The target is a Gly-Xaa-Xaa repeat protein from the Bacillus cereus group, possibly just one domain of it.

Target sequence: GPQGAQGPAGATGATGPQGVQGNTGATGPQGVQGPTGATGIGVTGPTGPTGPSFPVATIVVTNNIQQTVLQFNNFIFNTAINVNNIIFNGTDTVTVINGGIYVISVSISTTAPGCAPLGVGISINGAVATDNFSSNLIGDSLSFTTIETLTAGANISVQSTLNEITIPATGNTNIRLTVFRIA

Starting minibinder sequence: SGKPTPEQLLILRAFARAQKRQGVLDPATISFEEFLKKLEQGSEKLRERVLPGIDEEDMRRVFREIMRELNQ

All structures and outcomes described here were predicted by a model, and none was measured in an experiment.

The first round made the replacement G42S in a loop of the starting binder, where the glycine only grazed target F144 and T145. The variant ranked far worse, and the starting design remained the parent, the best design so far and the basis for the next round. The model could not place the variant on the target with confidence, so there were no new contacts to examine. Glycine allows backbone angles that other residues find costly, which may have mattered here, but one result could not show that the loop required it.

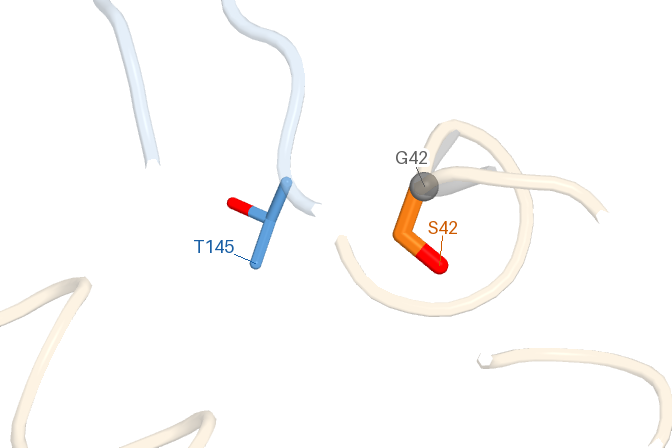
G42S laid onto the parent's pose near target T145, with the old side chain in gray, the new one in orange and target residues in blue. These views use one predicted model apiece and draw its polar contacts as dashes; the text follows the consensus of the predictions, so the two can differ.

Round 2 tried I11L in the binder's first helix, where the isoleucine rested against target I147. This variant also ranked far worse and was dropped. Its position on the target was uncertain. Leucine has the same size and a similar hydrophobicity but branches one carbon farther from the backbone, so the result suggested that this contact was sensitive to shape.

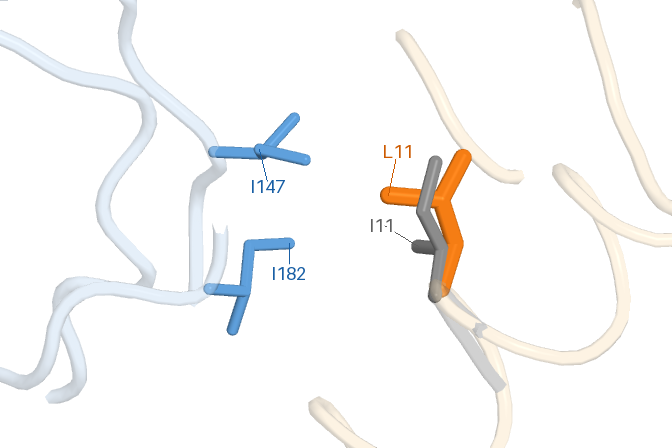
I11L laid onto the parent's pose, with target I147 and I182.

In round 3, L10R replaced a neighboring leucine on the same helix that made only light contact with target I182. The design ranked better and became the parent. The arginine brushed I182 and also A183, the target's terminal residue. So slight a change in contacts did little to explain the gain, although a long, charged side chain may have suited this partly exposed edge better than a hydrophobic one with little to bury itself against.

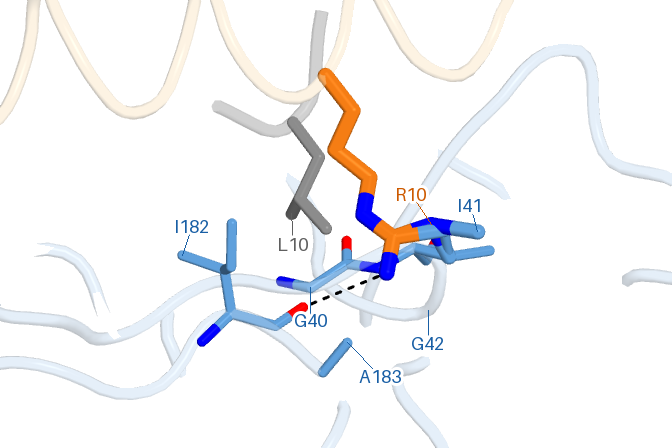
L10R with nearby target residues, including I182 and A183.

Round 4 introduced S43H in the binder's loop. The serine lay against target F144 and T146, formed a hydrogen bond to T146, and shared a backbone-to-backbone hydrogen bond with T145. With histidine, the design ranked far worse, and the parent was kept. No reliable binding arrangement emerged. Backbone pairing brings two chains close together, and an imidazole ring probably could neither fit the space of a serine nor reproduce its side-chain hydrogen bond.

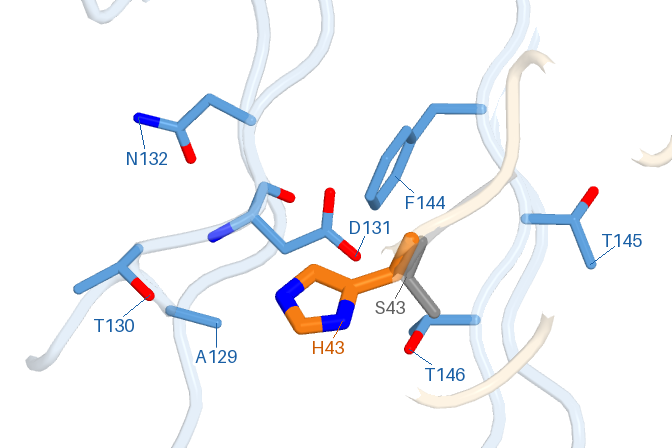
S43H laid onto the parent's pose, with target residues including D131, F144, T145 and T146.

Round 5 combined R10L and R21W in the first helix. Binder R10 had been grazing target I182 and A183, while R21 formed a hydrogen bond to target T58 and leaned on T178. The pair ranked worse and was not carried forward. The restored leucine had no consistent contact with the target, and the tryptophan lay against T178 and F180 without the bond to T58. Because R10L undid an earlier gain, it could have accounted for the decline, leaving the effect of tryptophan unresolved.

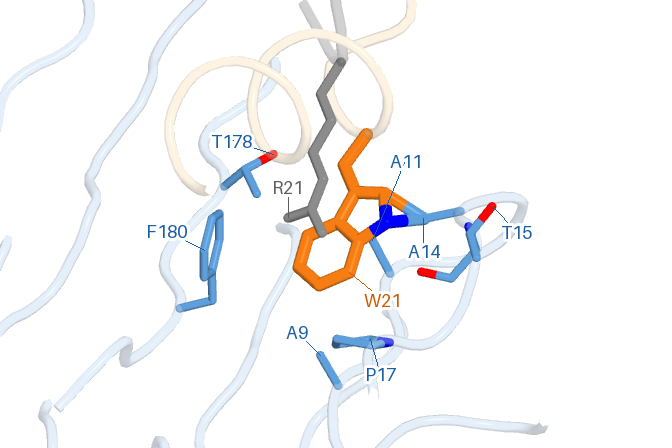
R21W with surrounding target residues, including T178 and F180.

Round 6 changed binder position 21 alone, with R21E replacing the arginine that bonded to target T58 and touched T178. The result ranked better, and it became the parent. The glutamate only skimmed target R176 and T178, while binder Q22 gained a hydrogen bond to the backbone of target S107. Removing a positive charge near R176 may have relieved repulsion or let Q22 settle more favorably. The hydrogen bond to T58 was evidently dispensable.

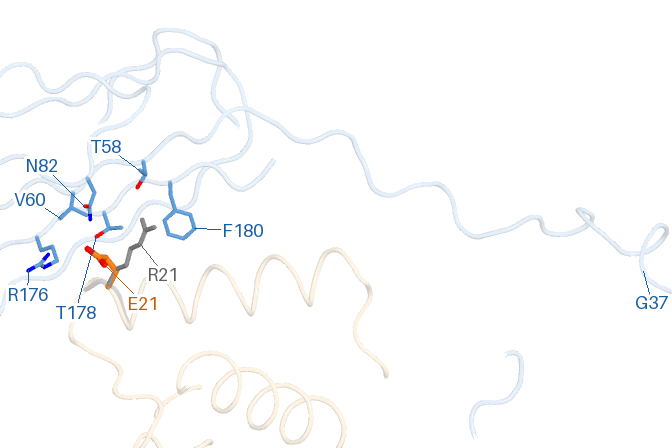
R21E with nearby target residues, including T58, R176 and T178.

Round 7 applied I11L to the new parent, again replacing the isoleucine that met target I147. It ranked worse, though less severely than before, and I11 was retained. This time the complex could be inspected: the leucine still touched I147, but binder R49 had lost its contact with that residue. The different branching may have disturbed the way the binder's side chains fitted around I147. In both backgrounds, isoleucine was preferred over its close isomer.

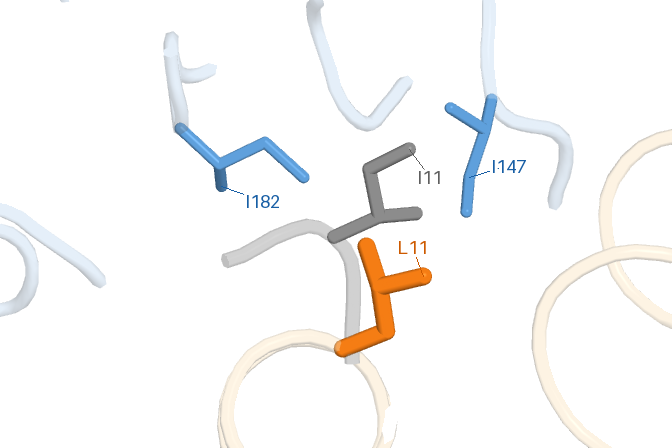
I11L beside target I147 and I182.

The replacement in round 8 was F15Y, at a first-helix phenylalanine that sat against target T145. Tyrosine ranked worse, so the parent stood. The ring kept its contact with T145, but the binder shifted on the target and the added hydroxyl made no hydrogen bond to it. A polar group in a close-fitting site needs both room and a partner to compensate for lost water, and this one may have had neither.

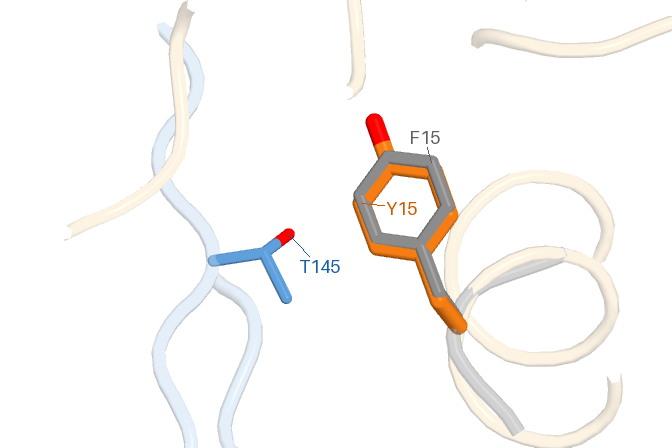
F15Y beside target T145, with the old binder laid onto the new pose.

Round 9 paired R17I with G42S. In the parent, R17 on the first helix rested against target F180, and G42 in the loop lightly touched target F144 and T145. Together the replacements ranked better, and both passed into the new parent. I17 kept the F180 contact and S42 kept the glycine's light contacts, while the binder shifted and its L46 gained a contact with target T146.

Isoleucine is a plausible hydrophobic partner for an aromatic ring, but neither replacement was tested alone on this parent, so neither could take the credit. The round did show that position 42 had no absolute need for glycine: the serine that had fared so poorly in the starting design was acceptable alongside R10, I17 and E21.

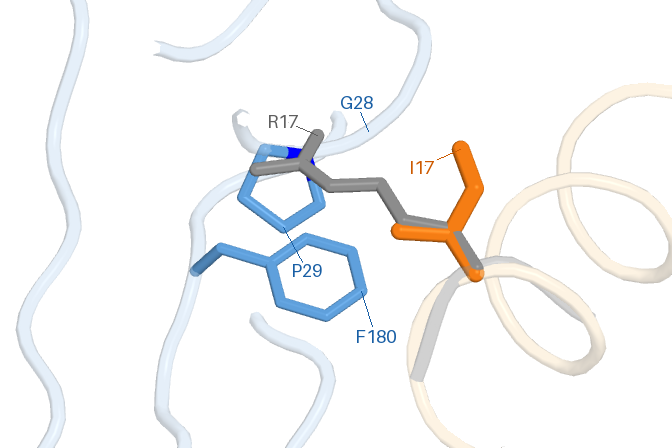
R17I with target G28, P29 and F180, the old binder laid onto the new pose.

Round 10 made two replacements in the first helix, R10Y and A18R. Binder R10 had light contacts with target I182 and A183, and A18 sat against target F180. The variant ranked far worse and was discarded. The model found no convincing placement for it. Putting a long, charged residue where a methyl group met an aromatic ring was a likely source of crowding, although the tyrosine could also have contributed.

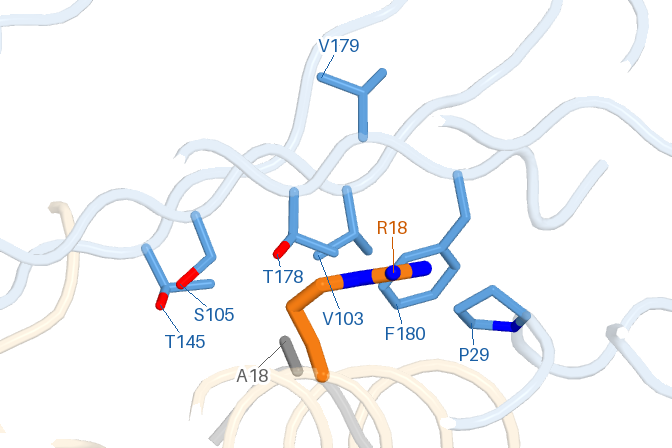
A18R laid onto the parent's pose, with target residues including V103, S105, T178 and F180.

In round 11, L46H altered a leucine in the binder's third helix that lay across target T145, T146 and I147. Histidine ranked far worse, leaving the parent unchanged. Here too the predicted complex was too uncertain to yield contacts. A flat, polar ring was probably a poor substitute for an aliphatic side chain fitted along this stretch of target strand.

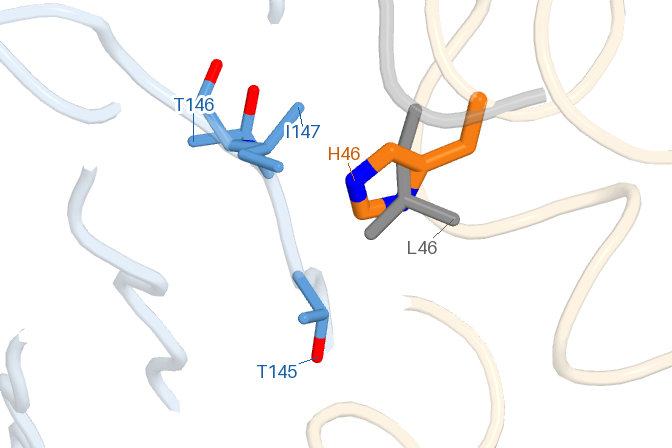
L46H laid onto the parent's pose, with target T145, T146 and I147.

Round 12 tested A14N, at another first-helix alanine in contact with target F180. This design ranked far worse and was set aside. It had no well-defined position on the target. Asparagine is larger and more polar than alanine and less favorable in a helix, and any of these differences could have hurt where the helix approached F180 so closely.

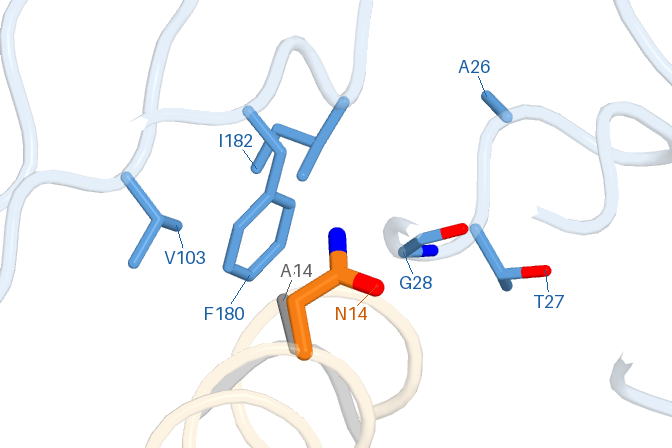
A14N laid onto the parent's pose, with target residues including V103, F180 and I182.

Round 13 combined R13F in the binder's first helix with L70M in its fourth. Neither original residue touched the target consistently. The design ranked about the same, and the parent was kept. The binder shifted, but neither new side chain found a lasting contact. Both positions appeared to lie outside the interface, where an added aromatic ring or a different hydrophobic chain had little to offer.

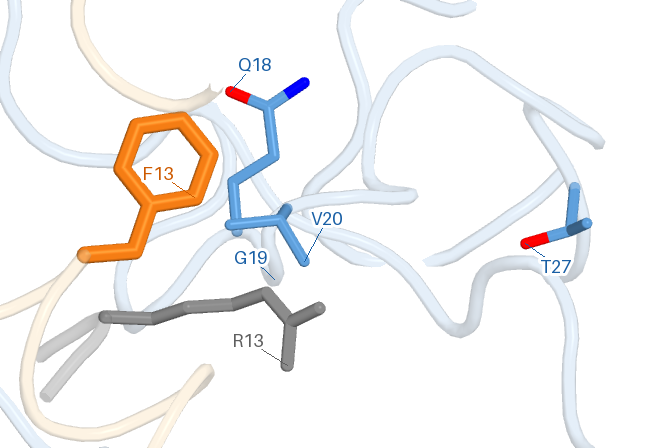
R13F with target Q18, G19, V20 and T27.

Round 14 brought together R13H and R49E. Binder R13 had no regular partner on the target, whereas R49, in the third helix, lay against target I147. The ranking was essentially unchanged, and neither replacement was adopted. H13 touched target T12 in the glycine-rich repeats, and E49 made no stable contact. As the binder shifted, its K45 picked up a contact with I147 and its S43 lost one with target D131. These gains and losses may have balanced, and the contact made by R49 did not appear essential.

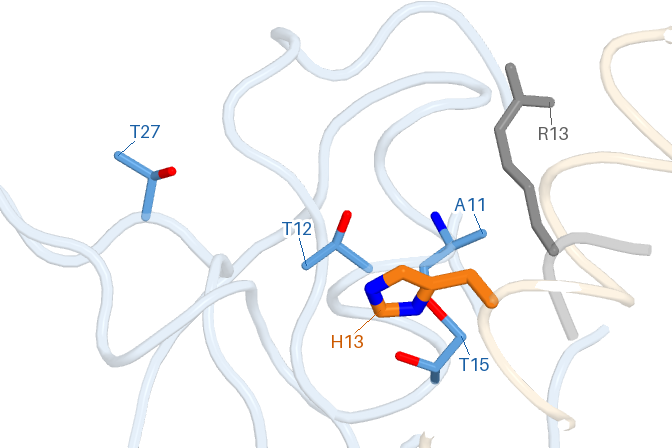
R13H with target A11, T12, T15 and T27.

Round 15 tried L70S alone, at the fourth-helix leucine that had no persistent target contact. It ranked about level with the parent, which stayed in place. The serine also made no lasting contact, although the binder shifted and its S43 again lost touch with target D131. Position 70 thus seemed to tolerate quite different side chains, and the D131 contact seemed to matter little.

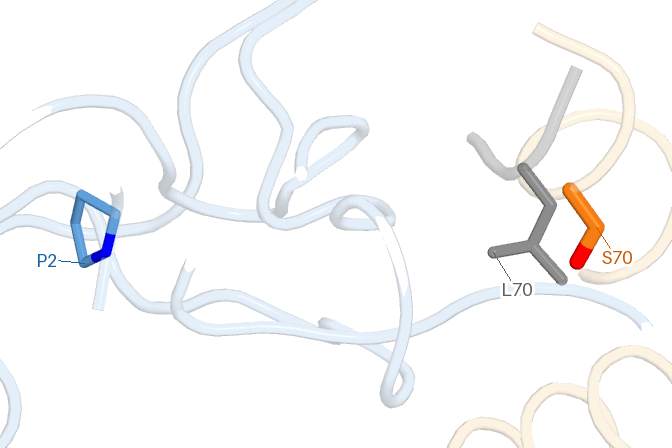
L70S with target P2.

In round 16, R10K was paired with E21V. Binder R10 grazed target I182 and A183, and E21 in this parent rested on target T178. The pair ranked about the same and was not taken forward. With the binder shifted, K10 lay against I182 and formed a hydrogen bond to its backbone, while V21 kept the T178 contact. Unless opposing effects canceled, lysine could stand in for arginine, and position 21 did not need a negative charge. The gain in round 6 may therefore have owed more to removing arginine than to adding glutamate.

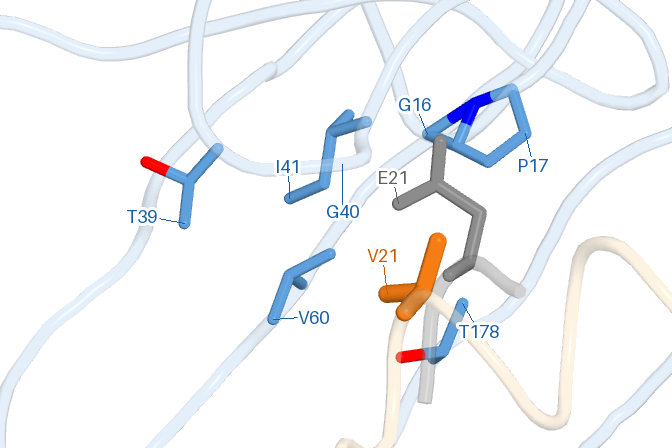
E21V with surrounding target residues, including V60 and T178.

Round 17 introduced K20P in the binder's first helix, at a lysine with no sustained target contact. The variant ranked far worse and was rejected. The binder adopted a different pose, in which the proline touched target I41. Proline lacks the amide hydrogen needed for helical hydrogen bonding, and it probably distorted the segment that presented binder Q19, E21 and Q22. A residue can matter to an interface through its backbone even when its side chain touches nothing on the target.

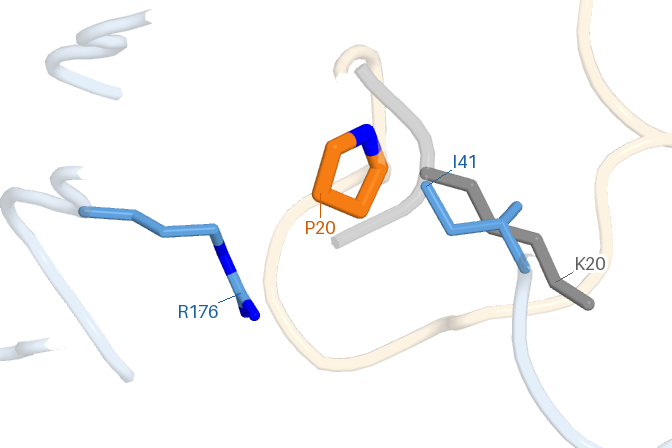
K20P with target I41 and R176, the old binder laid onto the new pose.

Round 18 made the replacement S42T in the binder's loop, where serine lightly touched target F144 and T145. Threonine ranked worse, and the serine was kept. The new side chain pressed more fully against T145, and the binder shifted. Its extra methyl group may have crowded the loop beside the backbone pairing made by binder S43, so closer contact brought no benefit.

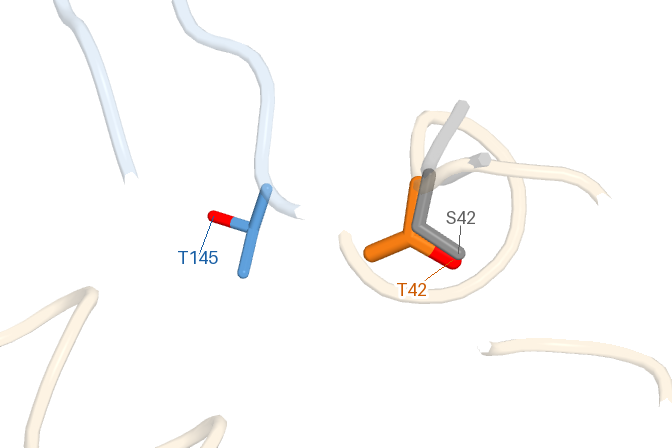
S42T beside target T145.

The best design overall was the parent established in round 9, carrying L10R, R17I, R21E and G42S. It ranked far better than the starting design, and its interface was predicted with confidence.

Final sequence: SGKPTPEQLRILRAFAIAQKEQGVLDPATISFEEFLKKLEQSSEKLRERVLPGIDEEDMRRVFREIMRELNQ

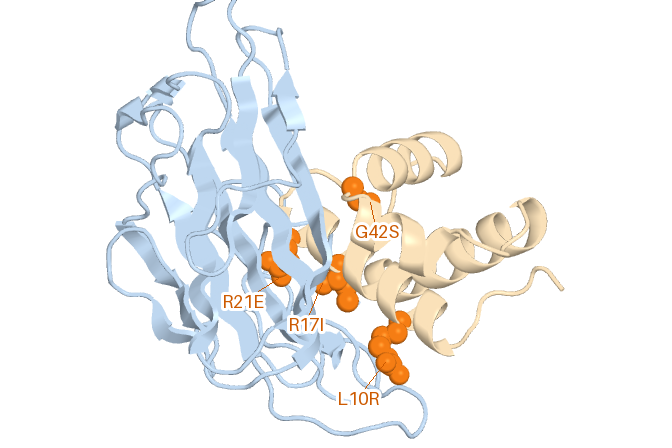
The whole final complex, with the target in pale blue, the binder in pale orange and the side chains that differ from the start as orange spheres.

The predictions favored a binder that fitted closely against the target's strands around T145 to I147 and F180. On the first of these patches, binder I11 and L46 met I147, and F15 and L46 met T145. These positions favored nonpolar side chains of particular shape, since leucine at 11, tyrosine at 15 and histidine at 46 all ranked lower. Against F180, the preferred arrangement was a small alanine at binder position 14 and probably at 18, with I17 alongside, although that isoleucine's own contribution was never isolated.

Polar contacts completed the modeled interface. Binder S43 paired its backbone with target T145 and bonded to T146, a role that favored serine over bulky histidine, and the adjacent position 42 took serine better than threonine. Binder Q19 formed a hydrogen bond to T145, Q22 bonded to target S107, T178 and the backbone of S105 and R176, and K45 formed a salt bridge with target E148. These three were never varied, so their value rested on the predicted structure alone.

At the edges, the predictions favored arginine or perhaps lysine at binder position 10, and glutamate or perhaps valine in place of arginine at 21, while positions 13, 49 and 70 appeared tolerant. They argued against added bulk or polarity at the close-fitting sites, and against proline within the helix that carried so much of the interface.